# Fitting an antibody to Rickettsia felis Ribonuclease 3

How can one binder satisfy a surface where oily side chains lie among acids, bases and histidines? It has to cover the nonpolar groups while finding partners for any charges it buries. This site on the RNase III domain of Rickettsia felis Ribonuclease 3 poses that problem.

Target sequence: FEKLEKLLGYSFKNKELLIEALSHPSLRQHHEYKDDKDYERLEFLGDAVLNLVVTEILFKNFANYNEGNLAKIRSYLVCKETICVVGTKLTLKDYIIMTHGEEVAGGRDNPNNIENATEALIAAIYLDSN

Starting antibody Fv: VH: QVQLQESGPGLVKPSETLSLTCTVSGFSVSRYDWHWVRQAPGKGLEWLGVIASDGNTDYNTPFTSRLTISVDTSKNQFSLKLSSVTAADTAVYYCARESWRVLDHWGQGTLVTVSS VL: EIVLTQSPDFQSVTPKEKVTITCRASQSVTFILHWYQQKPDQSPKLLIKHAAILASGIPSRFSGSGSGTDFTLTINSLEAEDAATYYCQQNRNYPITFGQGTKLEIK

A model of the two together, with the target as the first chain:
Amino acid sequence: FEKLEKLLGYSFKNKELLIEALSHPSLRQHHEYKDDKDYERLEFLGDAVLNLVVTEILFKNFANYNEGNLAKIRSYLVCKETICVVGTKLTLKDYIIMTHGEEVAGGRDNPNNIENATEALIAAIYLDSN
Amino acid sequence: QVQLQESGPGLVKPSETLSLTCTVSGFSVSRYDWHWVRQAPGKGLEWLGVIASDGNTDYNTPFTSRLTISVDTSKNQFSLKLSSVTAADTAVYYCARESWRVLDHWGQGTLVTVSS
Amino acid sequence: EIVLTQSPDFQSVTPKEKVTITCRASQSVTFILHWYQQKPDQSPKLLIKHAAILASGIPSRFSGSGSGTDFTLTINSLEAEDAATYYCQQNRNYPITFGQGTKLEIK
């Protein structure tokens, strides 16, 4: 984990959160317990965390901008394309866990998987850091 | 709980086919990826191949011409056939379950000796 | 094929000492690297999954670390029951490969 944690600038206390954030939904093909979680629930939380954090930063640092301008900037900062660029710079495609079948089908190069894992990772950092 | 148990003849003659069955209990054989791994006496672990939940197989390169892995969902079993065996195929054979890219459950192993 | 090289091949260790076993991969496996313990006449037992996650029921004296090509299994206070052969294994790429094993004995 050290290489990825160094790129993130964050070291996880609970490594299982990091694994969960990197776990593609293809892995759910087996019957399972709550212990084996893919990233979809973390992705859901991560969308909210990202929007909150970005909104707070914009509010504090651009006090002379109106709500309409702040909303435009926020929309650009949290769009799928921007998130995918961030995930690509973190080399997340190499770290996503998926089935061999999903990998052969091109899952590592799918921008949606990179974007979703990036949002899940944001949630994992949020939960681990409190 | 998932439990795996290998079964089959412990003695096979050279040039014949080694045939083993892994009986799975506690979960459906159609749900996971299932592996065969062997270990020659006093040696390390050697991966033979896998049958995925979708029925696709992948075999280690030295075995591609001799190895067949198959599944029988009605008996909740998967099987190994290794043809044209020699003394070099004498080993303990293990079946194993893959989940999340991990071989997390292993059978107890069965020794197969190839001898005249 | 990804070759896994363990070090050392063999180690004789005094109880309660710290033991470190290394595994080096010939190319990156990210963190899809697992550790197994095998006692004589037994099947392999999962100890550490995904480089650093302790498997269910495994004592906390065992830990794993590393990513990419360099990985470490640590036993912080060796107990007599830890005498066994230890294997690393990657499942990043087919074929699945194992390290050659590290045998630990008690002095």

All structures here, and all verdicts on binding, are computed rather than measured. Binder residues carry H: (heavy chain) or L: (light chain), and target residues have no prefix. Numbering is sequential along each chain. Each variant is built on and compared with the running best, initially the starting Fv.

## Variant 1

H:W100 hydrogen-bonds to S23 and lies against L27, D36 and K37. H:R101 bonds to the M98 backbone, touches H100 and forms a salt bridge with E103. Is H:W100->Y/H:R101->L worth synthesizing for tighter binding?

No, it is predicted to bind worse. Tyrosine keeps much of the packing but misses S23, while leucine meets L27 and I97. The lost polar pairings probably matter, though either mutation could be responsible.

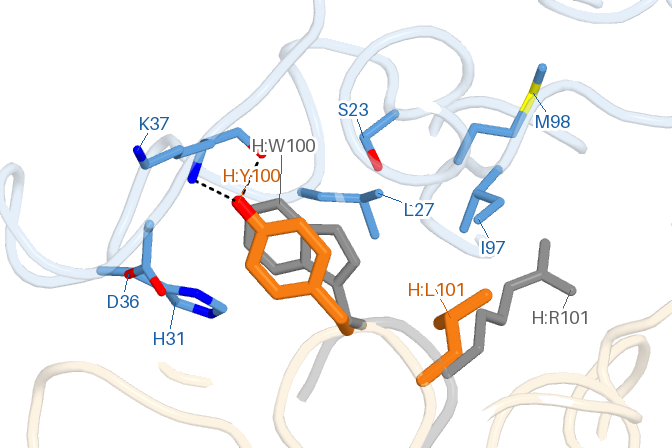
H:W100->Y/H:R101->L near S23, L27 and M98, with old side chains gray, new ones orange and target residues blue. Here and below, any dashes link polar atoms that lie close in one sampled model; the text counts only contacts that most of the models share.

## Variant 2

L:F31 nestles among F1, I19, L22, Y95 and I97, L:Y94 touches H100, and H:W34 has no steady target partner. Does H:W34->L/H:W100->I/L:F31->P/L:Y94->L raise, lower or preserve binding?

It lowers predicted binding. H:I100 reaches only D36 and I97, and L:P31 only F1 and Y95, while L:L94 still meets H100. Removing two well-surrounded rings plausibly leaves gaps.

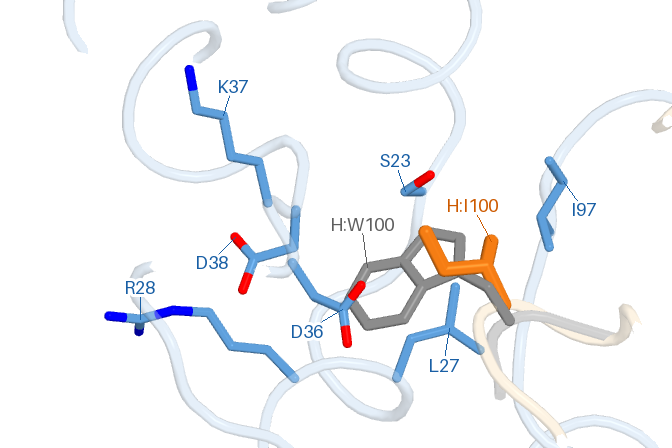
H:W100->I beside S23, L27, D36 and I97.

## Variant 3

H:F27 touches H31, L:T30 rests on D94 and Y95, and L:N91 hydrogen-bonds to H100. What does H:F27->Q/H:W100->V/L:T30->M/L:N91->S do to complex formation?

Complex formation is predicted to be disfavoured. Glutamine bonds to D35 and methionine keeps threonine's neighbours, but serine loses H100 and valine retains only D36. The shorter side chains are the likely cost.

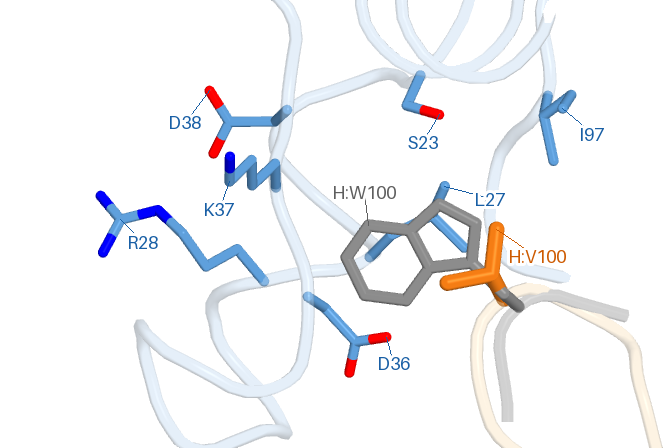
H:W100->V beside S23, L27 and D36.

## Variant 4

H:S99 grazes D36, while H:D54 and L:N93 make no lasting target contact. Is H:D54->N/H:S99->R/L:N93->K a gain, a loss or neutral?

It is a predicted gain and becomes the running best. H:R99 forms a salt bridge with D36 and bonds to the D35 backbone; the other two positions stay unengaged. A long cation reaching this acidic patch is the simplest explanation, although all three mutations make the binder more positive.

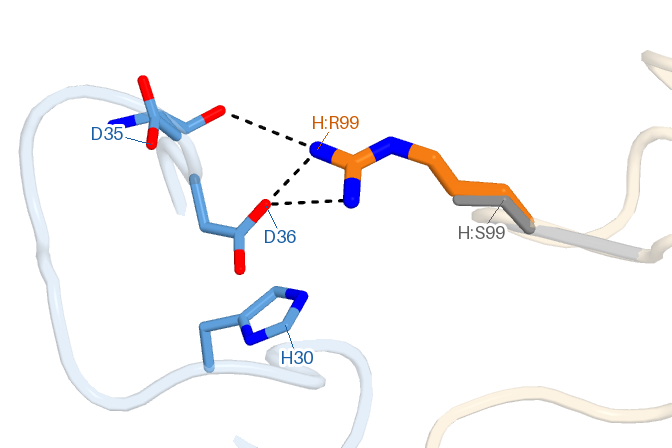
H:S99->R near H30, D35 and D36.

## Variant 5

Neither H:A52 nor H:D58 steadily contacts the target. Is H:A52->L/H:D58->Y worth pursuing?

Not for binding, which is computed to be about the same, so the running best stands. Both new side chains lean on H100, but H:R101 loses its contact there, suggesting an exchange with little net benefit.

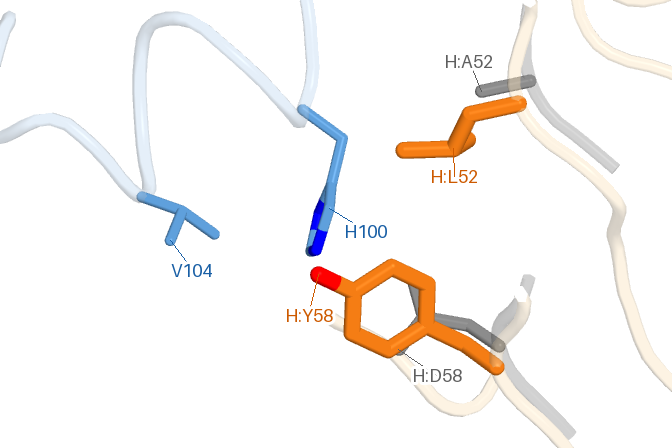
H:A52->L/H:D58->Y near H100 and V104.

## Variant 6

L:Y94 now touches and hydrogen-bonds to H100; H:D58, L:L54 and L:I96 lack steady partners. Is H:D58->Y/L:L54->R/L:Y94->L/L:I96->L worth making for tighter binding?

Probably, though the predicted gain is slight. All four mutations carry forward. H:Y58 meets V104, L:L94 stays against H100, and the unchanged H:E98 gains a hydrogen bond to H100. A better fit around this histidine may help, but no single mutation can take credit.

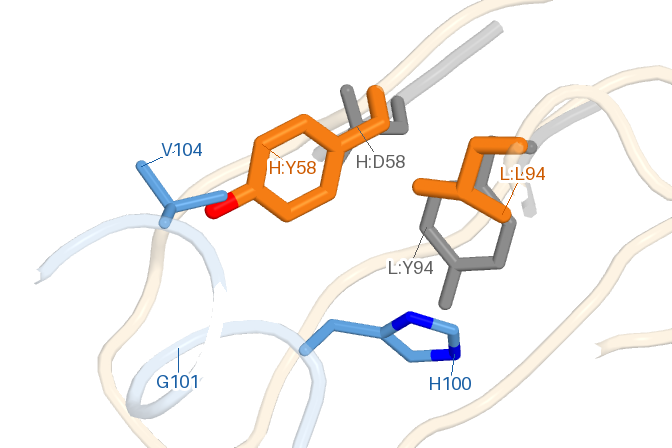
L:Y94->L/H:D58->Y near H100, G101 and V104.

## Variant 7

L:I53 lies along K15, E16 and I19, H:R99 pairs with D36, and L:F31 fills its hydrophobic cluster. H:Y32 currently has no steady partner. Does H:Y32->H/H:R99->T/L:F31->I/L:I53->N raise, lower or preserve binding?

It lowers modelled binding. H:H32 and H:T99 touch H30, and L:N53 bonds to E16. These additions apparently cannot offset losing the D36 salt bridge and leaving L:I31 with only F1.

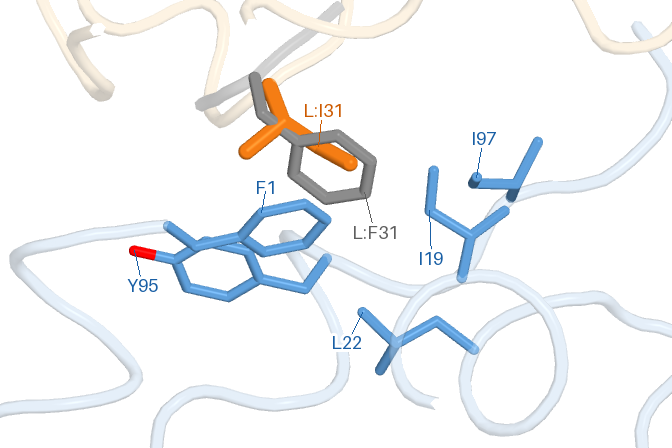
L:F31->I among F1, I19, L22, Y95 and I97.

## Variant 8

H:N56 and H:V102 have no persistent target contacts. How does H:N56->R/H:V102->M affect complex formation?

It is predicted to leave it essentially unaffected and is not kept. Neither new side chain engages the target, which suggests that added positive charge alone is not enough.

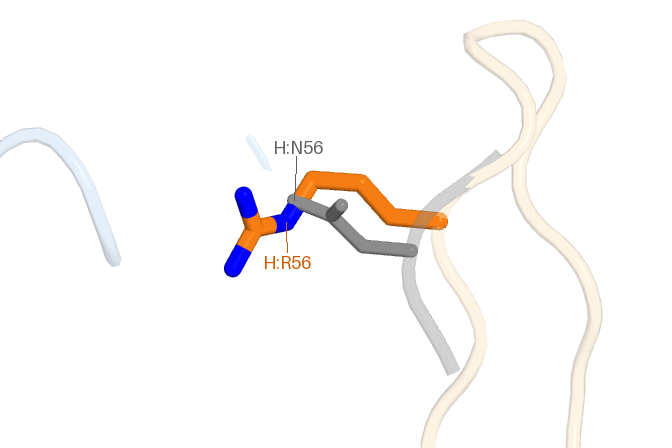
H:N56->R, with no target residue close enough to draw.

## Variant 9

H:E98 bonds to H100, H:R101 holds M98 and E103, and L:F31 sits in its cluster. Is H:E98->H/H:R101->T/L:F31->D a gain, a loss or neutral?

It is a large predicted loss. H:H98 disengages, H:T101 merely brushes I97, and L:D31 keeps only F1, adding a bond to its backbone. Broken polar pairs and a carboxylate facing oily residues probably both contribute.

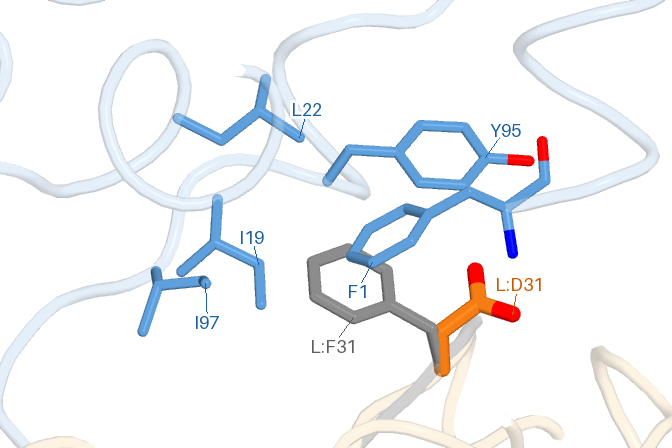
L:F31->D among F1, I19, L22, Y95 and I97.

## Variant 10

H:D33 just reaches H100, and L:I53 spans K15, E16 and I19. Is H:D33->W/L:I53->V worth pursuing?

No, it is expected to bind far worse. Tryptophan settles against H100, but H:E98 loses its packing there and H:Y58 leaves V104. Valine gives up K15. The bulky ring may disturb its neighbours, though its effect cannot be separated from valine's.

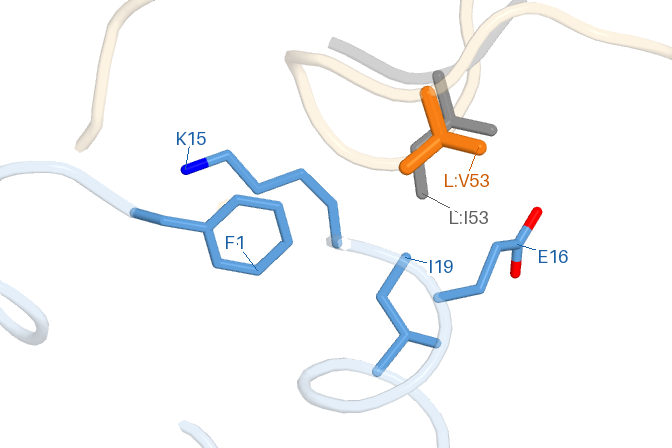
L:I53->V near K15, E16 and I19.

## Variant 11

L:K49 skims E16, and L:N91 now makes only glancing contact with H100. Would L:K49->A/L:N91->Y be worth synthesizing?

No, predicted binding is far worse. No reliable arrangement of the complex emerges, so contacts cannot explain the result.

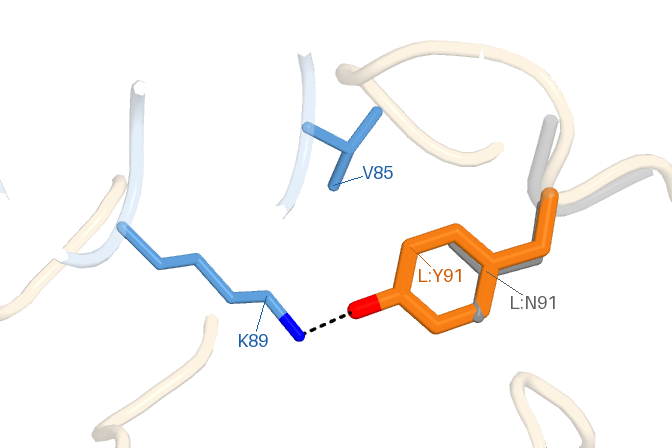
L:N91->Y with V85 and K89, the old binder superimposed on the new pose.

## Variant 12

H:D33 borders H100, H:R99 holds D35 and D36, and H:W100 covers S23, L27, D36 and I97. Does H:D33->N/H:R99->K/H:W100->L raise, lower or preserve binding?

It sharply lowers predicted binding. Asparagine has no steady contact, lysine moves the salt bridge to D35, and leucine scarcely reaches its surroundings. Since lysine conserves charge, the missing indole ring is the leading suspect.

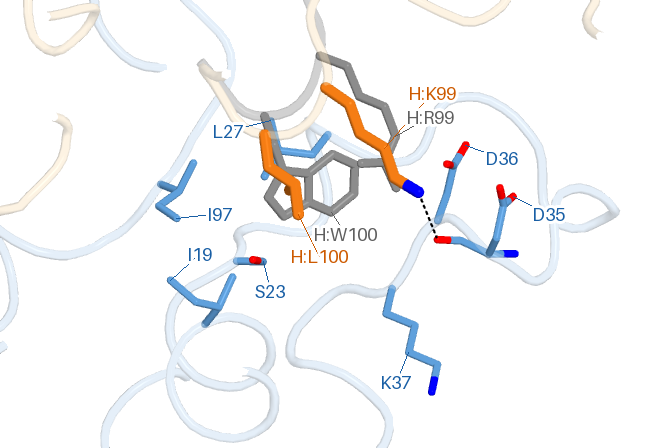
H:W100->L/H:R99->K near S23, L27, D35 and D36.

## Variant 13

H:E98 and H:R101 both contact H100, and L:T30 rests on D94 and Y95. What follows for complex formation from H:E98->S/H:R101->L/L:T30->N?

It is predicted to be strongly disfavoured. Serine loses H100, leucine trades arginine's partners for L27 and I97, and asparagine bonds to the D94 backbone. As in variant 9, dismantling the polar network around H100 and E103 seems costly.

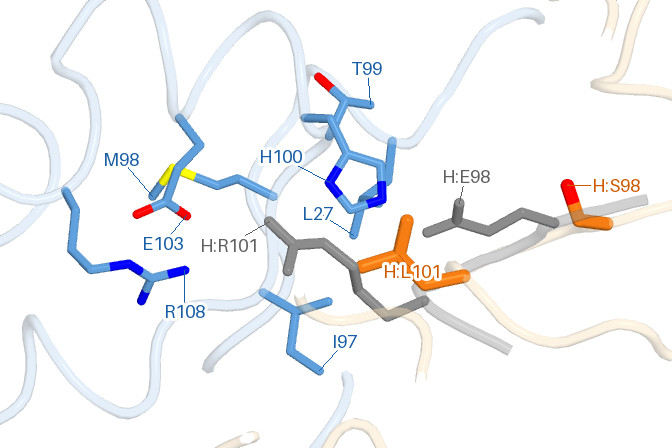
H:R101->L/H:E98->S near L27, I97, H100 and E103.

## Variant 14

Neither H:W34 nor H:A52 has a steady target partner. Is H:W34->N/H:A52->L a gain, a loss or neutral?

It is a computed gain and becomes the running best. H:L52 presses against H100 and L:N91 regains its hydrogen bond there, while H:Y58 leaves V104 and H:N34 stays unengaged. Enclosing H100 may help. However, the same leucine appears in the neutral variant 5, so the benefit may depend on H:N34 or the light-chain mutations adopted since.

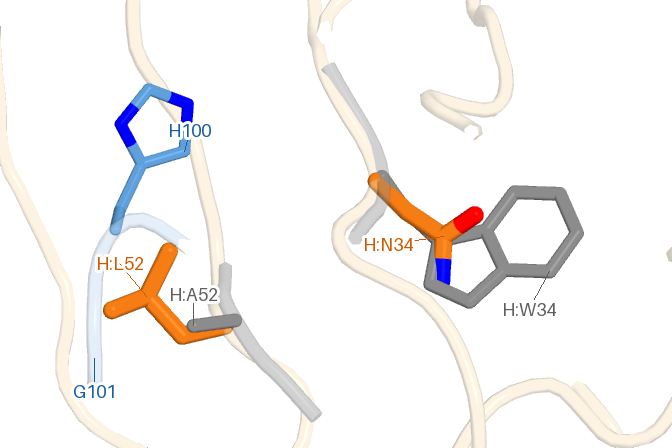
H:A52->L/H:W34->N with H100 and G101.

## Variant 15

H:R99 pairs with D36, H:W100 covers S23, L27, R28 and D36, and H:V102 lacks a steady contact. Is H:R99->S/H:W100->Q/H:V102->I worth pursuing?

No, it is predicted to bind worse. Serine offers D36 only a hydrogen bond, glutamine loses S23 and R28, and isoleucine finds no partner. The missing charge and ring are the likely causes.

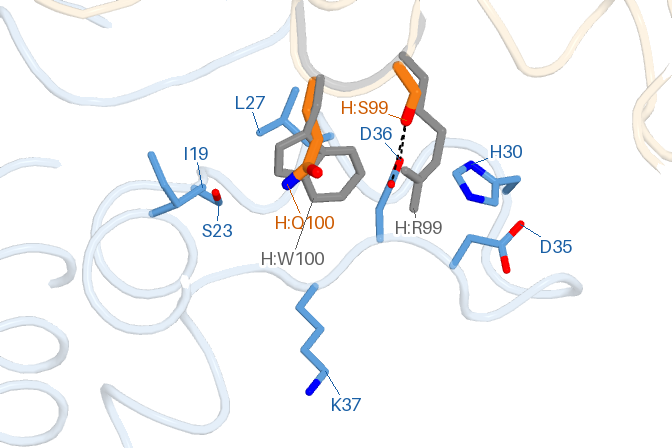
H:W100->Q/H:R99->S near S23, L27 and D36.

## What the target wants

The best design is variant 14, predicted to bind far better than the start. It combines the mutations of variants 4, 6 and 14.

Final sequence: VH: QVQLQESGPGLVKPSETLSLTCTVSGFSVSRYDNHWVRQAPGKGLEWLGVILSNGNTYYNTPFTSRLTISVDTSKNQFSLKLSSVTAADTAVYYCARERWRVLDHWGQGTLVTVSS VL: EIVLTQSPDFQSVTPKEKVTITCRASQSVTFILHWYQQKPDQSPKLLIKHAAIRASGIPSRFSGSGSGTDFTLTINSLEAEDAATYYCQQNRKLPLTFGQGTKLEIK

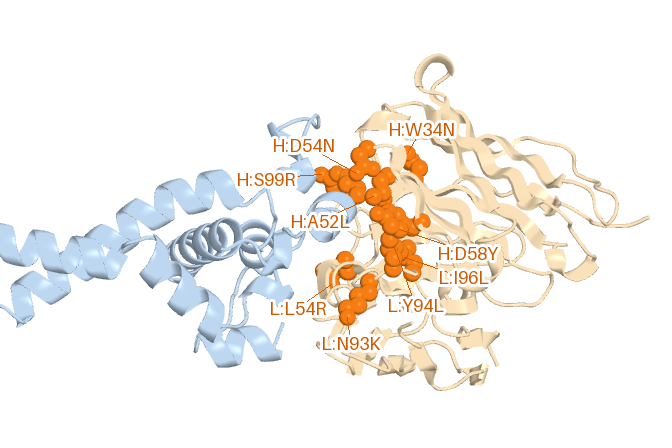
The final complex, with the target pale blue, the binder pale orange and side chains that differ from the start as orange spheres.

The predictions favour two aromatic anchors: H:W100 against S23 and L27, and L:F31 among F1, I19, L22, Y95 and I97. They also favour arginines placed to meet acids, H:R99 at D36 and H:R101 at E103. Around the target's H100, they favour hydrogen-bond partners at H:E98 and L:N91, with nonpolar cover from H:L52 and L:L94.

They argue against shrinking either anchor, putting an acid into the hydrophobic cluster, or removing the polar partners of H100 and E103. Large rings in place of H:D33 or L:N91 also look risky. Because every variant combines mutations, these preferences for individual positions remain inferences.